# Designing a minibinder for a fungal phosphatase domain

The target is a phosphotyrosine protein phosphatase I domain-containing protein from Agaricomycotina.

Target sequence: MASTSDAPQLKVLIVCLGNICRSPMGEAVLQDIAKKRGLDIVVDSCGTAGYHVGDEPDERTIAVCQKHGVPISSHARKVAKSDFTQFTHILASDENNFKNLISIKPENATAEVRLWGSYLDGKSIPDPYYGRTNAFENVFQQCVRLSNAFLDDVTAKANL

Its binding site consists mostly of loops: one carries L17, G18, I20 and C21, another runs from T48 to D55, and a third presents D127, Y129 and Y130. The target's K78 and N96 also belong to the site. The binder has 86 residues and four helices.

Starting design: PPPRGFESEDHFKDLIKLLRALLDGENIEDVEFEVEYSEEEREFMRDLAEDIKNGLSEEEFKEFLEEMEEAGTVEESDKVMKKFIR

The two are predicted to dock like this:
């Protein structure tokens, strides 16, 4: 904790397509885990497409977060070019999200843009809409693993 | 309920025209809309269509477009959007 108070604050943006299923869940899980570790980070989420702007997360995303006692409160927004200078890390949920982010990344970007899975196993987060009965639970557990892998990486680098 | 700016069947018809043009390799700037939009709203509609195409696999995009073309109401169209654009 004290060793990170002198470094620039981590500001992490989680990205999926519509910002109603995967990225609001990822935002909520990462924020909760960081808080439980005593880390003071900013977490937000957005989508690569703007259809759902202003909407609450999907009911199933809210339900799985509530089941695990993870607070969730967000409204969908579309990624903006300013995000690339205002966030330290922009984490794509899948390869298409990653490619879209790279295609719009401005030359003055300071954010590190990566597939979130690149911190763990290199895998995309599958869209839970097409999954089996437990698809949202599986994505939730994946977000837990990805959050821990990300935080382990960034705190190790900051502590030297 | 459908998001702001998609309050009528004509709004979804305009999106479908853009998506079909992208699939067919046509210039989306040549698409004639049913609805009267501001220039900012036109750009939003074109960006949305391109973002959807880039956000889905080719197979998913074709499935999405087919389901959108079969939807007959605002409510049905919104359900298809929520099915594919999450």
């Amino acid at each position: 904790m004290a060793s990170t108070s002198d470094a620039p604050q981590l500001k992490v943006l989680i990205v999926c397509l519509g910002n109603i299923c995967r990225s609001p869940m990822g935002e909520a899980v990462l924020q909760d885990i960081a808080k439980k570790r005593g880390l003071d980070i900013v977490v937000d989420s957005c989508g690569t497409a703007g259809y759902h702007v202003g909407d609450e997360p999907d009911e199933r995303t809210i339900a799985v977060c509530q089941k695990h006692g993870v607070p969730i409160s967000s409204h969908a927004r579309k990624v903006a070019k300013s995000d690339f200078t205002q966030f330290t890390h922009i984490l794509a949920s899948d390869e298409n999200n990653f490619k879209n982010l790279i295609s719009i990344k401005p030359e003055n970007a300071t954010a590190e843009v990566r597939l979130w899975g690149s911190y763990l196993d290199g895998k995309s987060i599958p869209d839970p809409y097409y999954g089996r009965t437990n698809a949202f639970e599986n994505v939730f557990q994946q977000c837990v693993r990805l959050s821990n892998a990300f935080l382990d990486d960034v705190t190790a680098k900051a502590n030297l | 309920p459908p998001p702001r700016g998609f309050e009528s069947e004509d709004h979804f018809k305009d999106l479908i025209k853009l998506l079909r043009a992208l699939l067919d390799g046509e210039n989306i700037e040549d698409v004639e809309f049913e609805v009267e939009y501001s220039e900012e709203e036109r750009e939003f509609m074109r960006d949305l269509a391109e973002d959807i195409k880039n956000g889905l696999s080719e197979e998913e995009f074709k499935e999405f477009l087919e389901e959108m073309e079969e939807a007959g109401t605002v409510e049905e169209s919104d359900k298809v959007m929520k099915k594919f654009i999450r």

All structures and effects described here come from computation, and none has been confirmed by experiment. Each variant is compared with the reference, the best design up to that point. Changes always refer to binder residues.

## The surface around the target's tyrosines

The first variant combines P3L, S57T, D78L and F84Y, and predicted affinity falls sharply. In the reference, the binder's P3 packs on the target's Y51 and its D78 hydrogen-bonds to that tyrosine, while F84 rests on target Y130 and S57 grazes target N96. Leucine cannot supply the side-chain hydrogen bond, a possible cost, but the variant has no reliable pose in which to check.

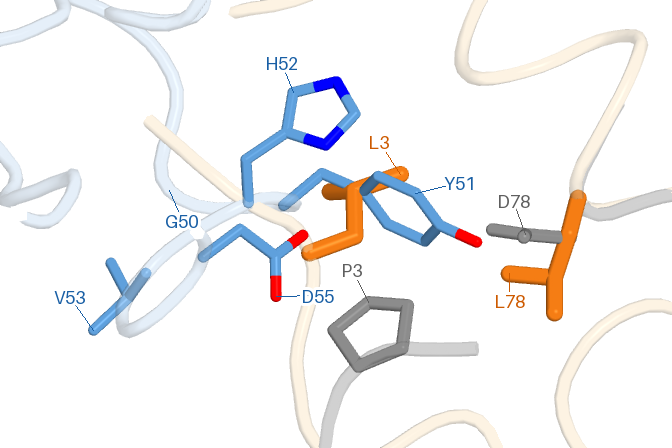
P3L and D78L near target Y51, H52 and V53, laid onto the reference pose, with old side chains gray, new ones orange and target residues blue. Throughout, dashed lines are the polar contacts of just the one model drawn; the text follows the consensus of the predictions, so the two can differ.

With L56F and F84L, predicted affinity falls. Loop position 56 only brushes the target's L17 and N96 with either side chain. In helix 4, F84 packs against the target's Y130, whereas leucine hardly reaches Y130 or L17. Lost aromatic packing is a plausible cause, although L56F may contribute.

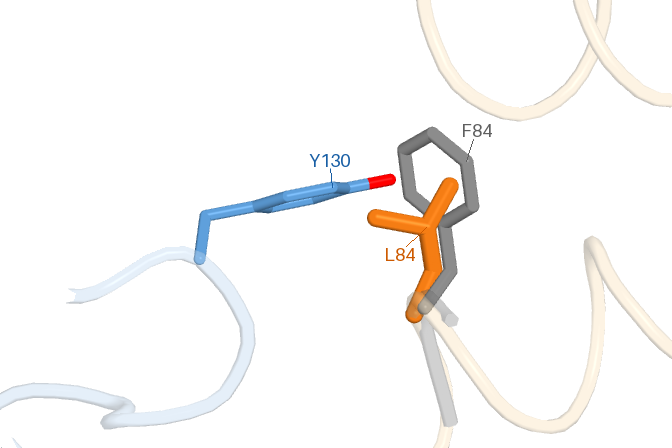
F84L beside target Y130.

F6A, M81R, K82L and I85L together bring a steep fall in predicted affinity. The binder's F6 and M81 normally pack on target Y51 and its K82 on target H52, while I85 contacts target L17 and makes a backbone hydrogen bond to H52. No dependable pose remains. Shrinking one neighbour of Y51 and charging another may spoil its nonpolar surroundings.

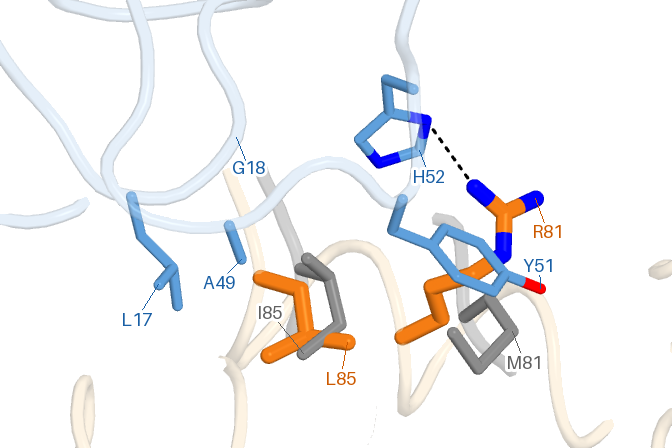
I85L and M81R near target L17, Y51 and H52.

Predicted affinity also falls a long way for P3I with M81E. Both original residues lie against the target's Y51, one from the N-terminal loop and one from helix 4, and the variant cannot be placed confidently. Glutamate is probably a poor substitute for methionine against a ring, but its effect cannot be separated from losing the proline.

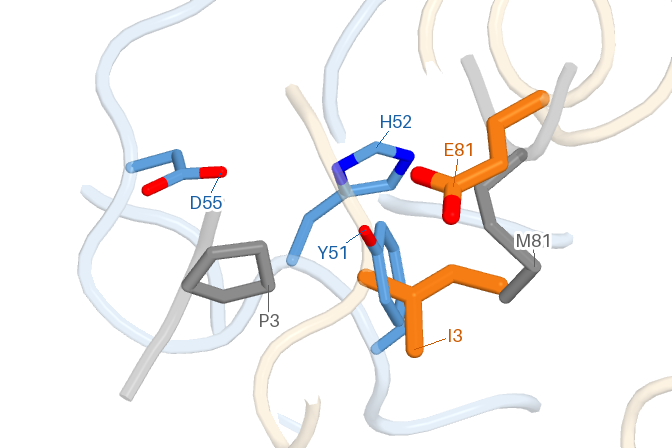
M81E and P3I laid onto the reference pose near target Y51, H52 and D55.

The next variant carries F6V, L48I, M81R and R86I, and its predicted affinity falls markedly. The first three changes all alter residues packed on target Y51. The last replaces the terminal arginine, which forms a salt bridge with target D127 and backbone hydrogen bonds with the target's G18 to C21. With the resulting pose uncertain, neither region can be singled out.

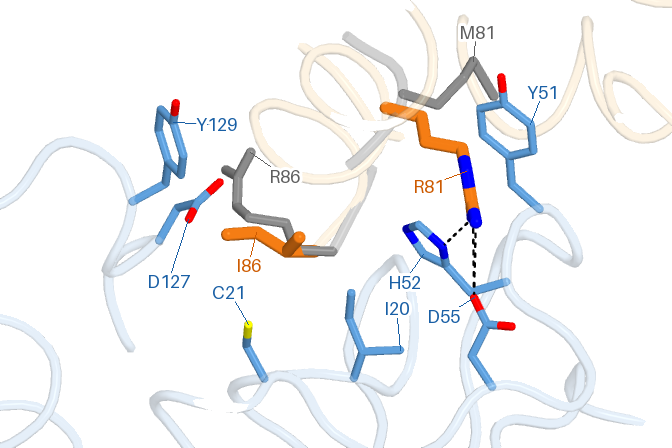
R86I and M81R with target I20, C21, Y51 and D127.

A large fall in predicted affinity follows M81L and I85T, and the binding mode becomes unclear. Leucine keeps position 81 hydrophobic, but its branched shape may fit the target's Y51 less well than flexible methionine. Threonine retains the branching of I85 while bringing a hydroxyl to a position that packs on the target's nonpolar L17. Either could be costly.

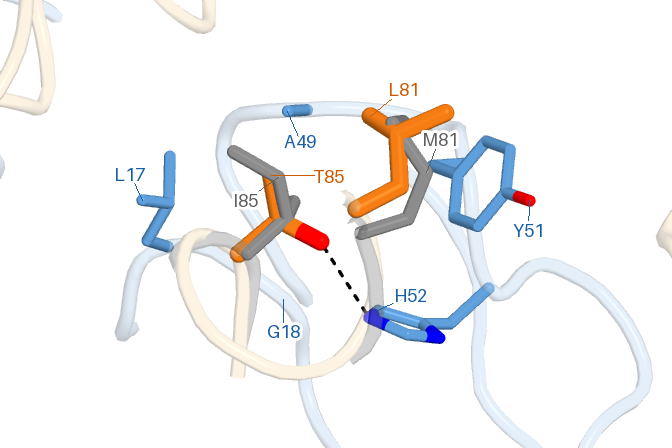
I85T and M81L near target L17, Y51 and H52.

When F44Y, L48K, L56A and E60S are combined, predicted affinity falls heavily. In the reference, F44 and L56 touch the target only lightly, E60 has no lasting contact, and L48 in helix 2 packs on target Y51. A charged lysine beside that ring is a reasonable suspect, though no trustworthy pose is available to confirm it.

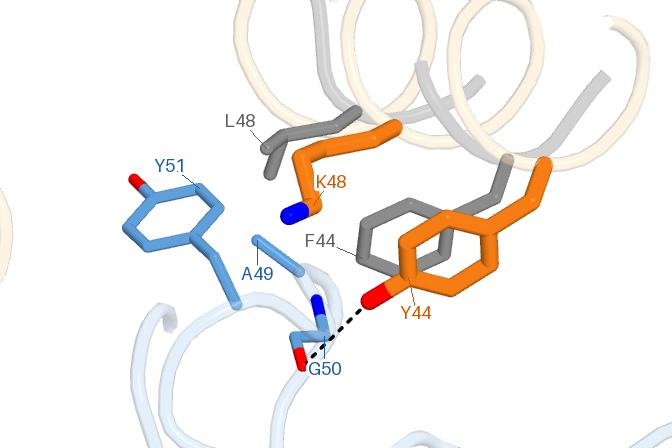
L48K and F44Y near target A49, G50 and Y51.

## The C-terminus and the loop before helix 3

S57P and R86V make predicted affinity rise, and this variant becomes the reference. Proline grazes the target's N96 just as serine does. Valine packs on the target's I20, C21, D127 and Y129, giving up the arginine's salt bridge and backbone hydrogen bonds. Contacts alone do not explain the gain: a compact side chain may suit this spot, or proline may stiffen the binder's loop.

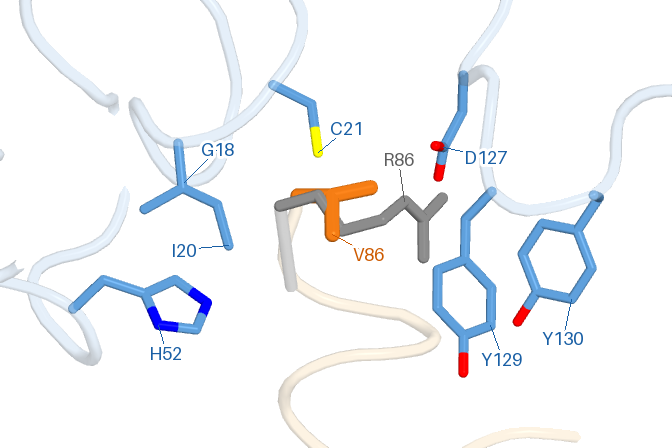
R86V among target I20, C21, D127 and Y129.

For L56V with P57Q, predicted affinity falls far below the new reference, and the pose is unresolved. In that reference, the binder's L56 packs on target L17, while P57 only skims target N96. Valine has less reach and glutamine allows more backbone motion, so the pair may loosen this loop's fit.

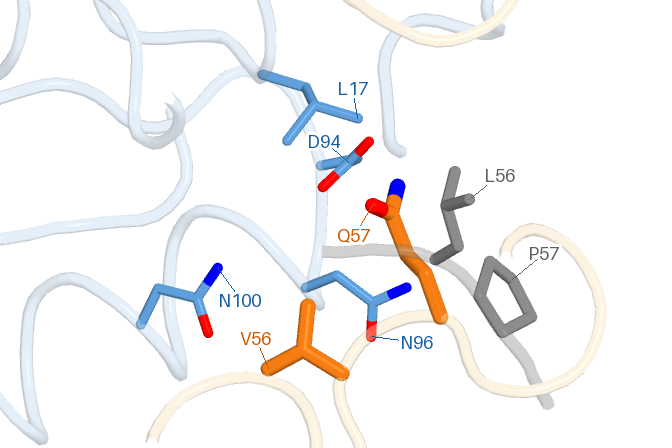
L56V and P57Q laid onto the reference pose near target L17 and N96.

## The N-terminal loop and the central helices

Predicted affinity rises with G5K and R42E, and both are carried forward. Neither loop position 5 nor position 42 in helix 2 holds a steady target contact before or after, and the binder's K83 loses its packing on target Y130. The contacts therefore leave the improvement unexplained.

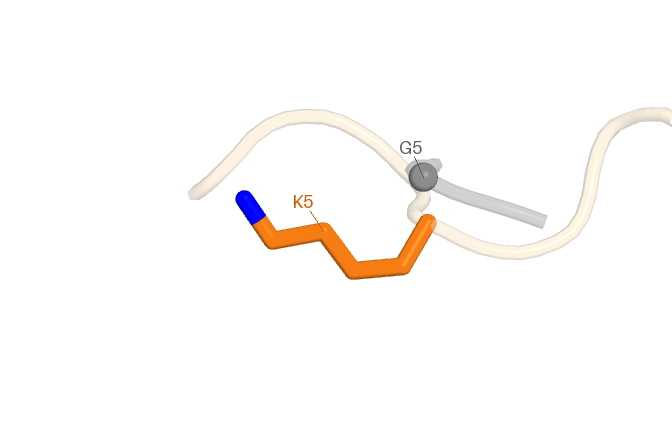
G5K, with no target residue close enough to be drawn.

Adding R4P, F6L, E41F and E60R produces another rise in predicted affinity, and all four enter the reference. Positions 4 and 41 make no steady target contact, leucine 6 keeps the packing on target Y51, and the binder's F44 loses its packing on target G50.

The clearest difference is in helix 3. In the preceding reference, E60 lies against target Y130 with its negative charge close to the equally negative target D127. Arginine turns that repulsion into a salt bridge, packs on Y129 and Y130, and hydrogen-bonds to Y130. This is a likely source of the gain, although E60R is not tested alone.

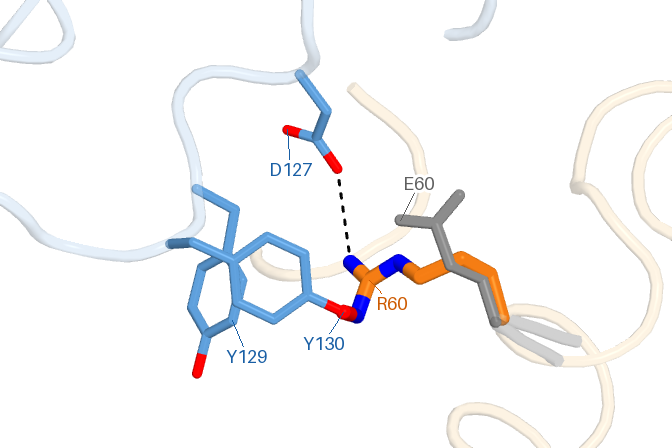
E60R with target D127, Y129 and Y130.

## The contacts with target Y51, H52 and their neighbours

Predicted affinity falls steeply when M81W is paired with K82L. These adjacent helix 4 positions pack on the target's Y51 and H52 respectively, and the variant finds no convincing pose. Tryptophan may be too bulky for methionine's space, while leucine lacks the reach and charge of lysine.

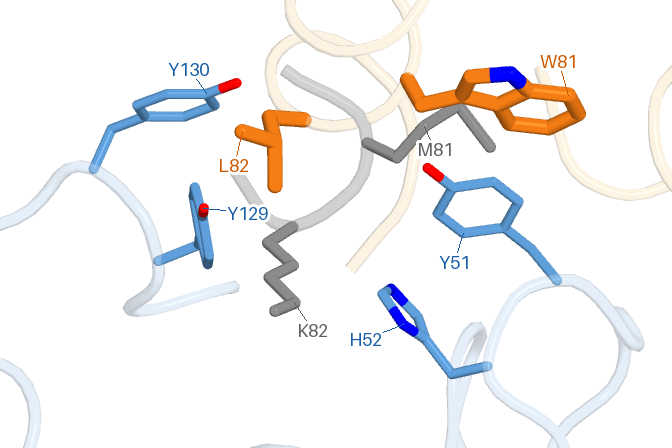
K82L and M81W near target Y51 and H52.

L48H and D78E cause a large fall in predicted affinity. Histidine still packs on the target's Y51, and glutamate still hydrogen-bonds to it. Elsewhere, however, the binder's F12, D51 and K82 lose their packing on target Y51, T48 and H52 respectively. A more polar ring and a longer acid may preserve their own contacts while displacing the surrounding ones.

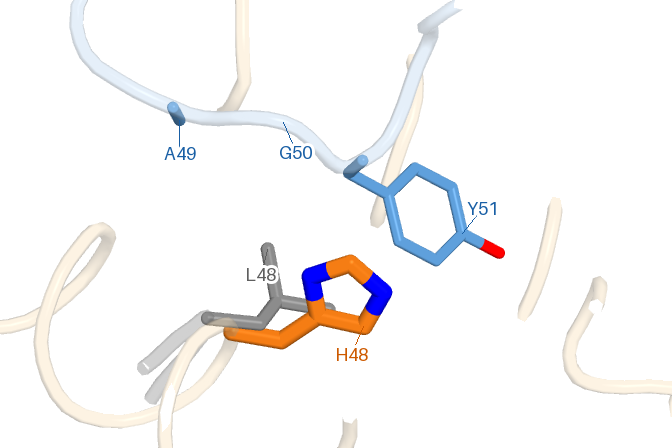
L48H near target A49, G50 and Y51.

With M81D and F84M, predicted affinity again falls sharply, leaving the pose in doubt. The binder's F84 by now makes only glancing contact with target L17, whereas M81 still packs on target Y51. A short, charged aspartate would cover that ring poorly, which makes it the likelier culprit without excluding F84M.

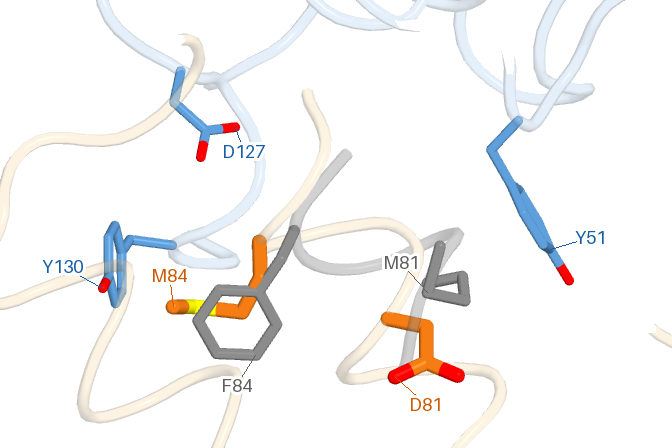
M81D and F84M laid onto the reference pose near target Y51, D127 and Y130.

The combination of K5R, F44L, L56M and K83P gives a pronounced fall in predicted affinity and no credible pose. In the current reference, K5 forms a salt bridge with target D55 and a hydrogen bond to the backbone of target V53. F44 brushes target G50, L56 packs on target L17, and K83 packs on target Y129. Arginine preserves the charge at position 5, but proline may distort helix 4, so the damage could lie there.

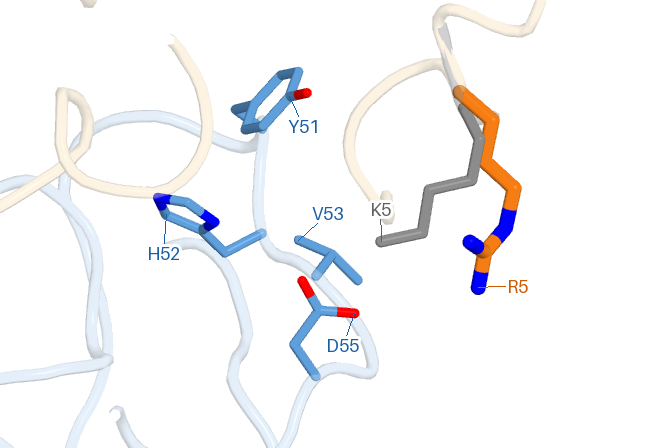
K5R laid onto the reference pose near target V53 and D55.

## What the target asks of a binder

The best design carries R4P, G5K, F6L, E41F, R42E, S57P, E60R and R86V. Its modelled interface is confident, and its predicted affinity is far above that of the start.

Final design: PPPPKLESEDHFKDLIKLLRALLDGENIEDVEFEVEYSEEFEEFMRDLAEDIKNGLPEERFKEFLEEMEEAGTVEESDKVMKKFIV

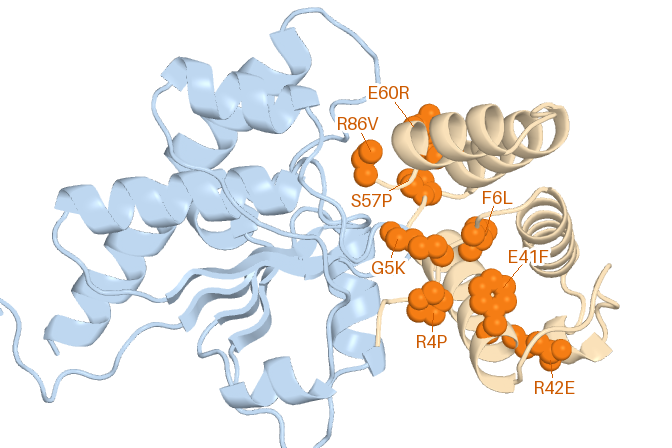
The final complex, with the target pale blue, the binder pale orange and side chains that differ from the start as orange spheres.

The predictions favor a close, nonpolar enclosure for target Y51, built from the binder's L6, F12, L48 and M81, with D78 supplying a hydrogen bond. They also favor hydrophobic L56 and I85 against target L17, and a compact valine at position 86 against target C21 and D127, alongside proline at 57.

Around this core, the preferred charges complement the target: binder R60 pairs with target D127, binder K5 with target D55, and binder D51 with target K78. The binder's K82 and K83 lay their long side chains against target H52 and Y129.

The patterns to avoid are charged or polar replacements at binder positions 48 and 81, an acid facing target D127, and proline within helix 4. Methionine 81 appears especially worth keeping, since every variant that replaces it fares much worse, even with leucine. Because changes always come in groups, these preferences for individual positions remain inferences.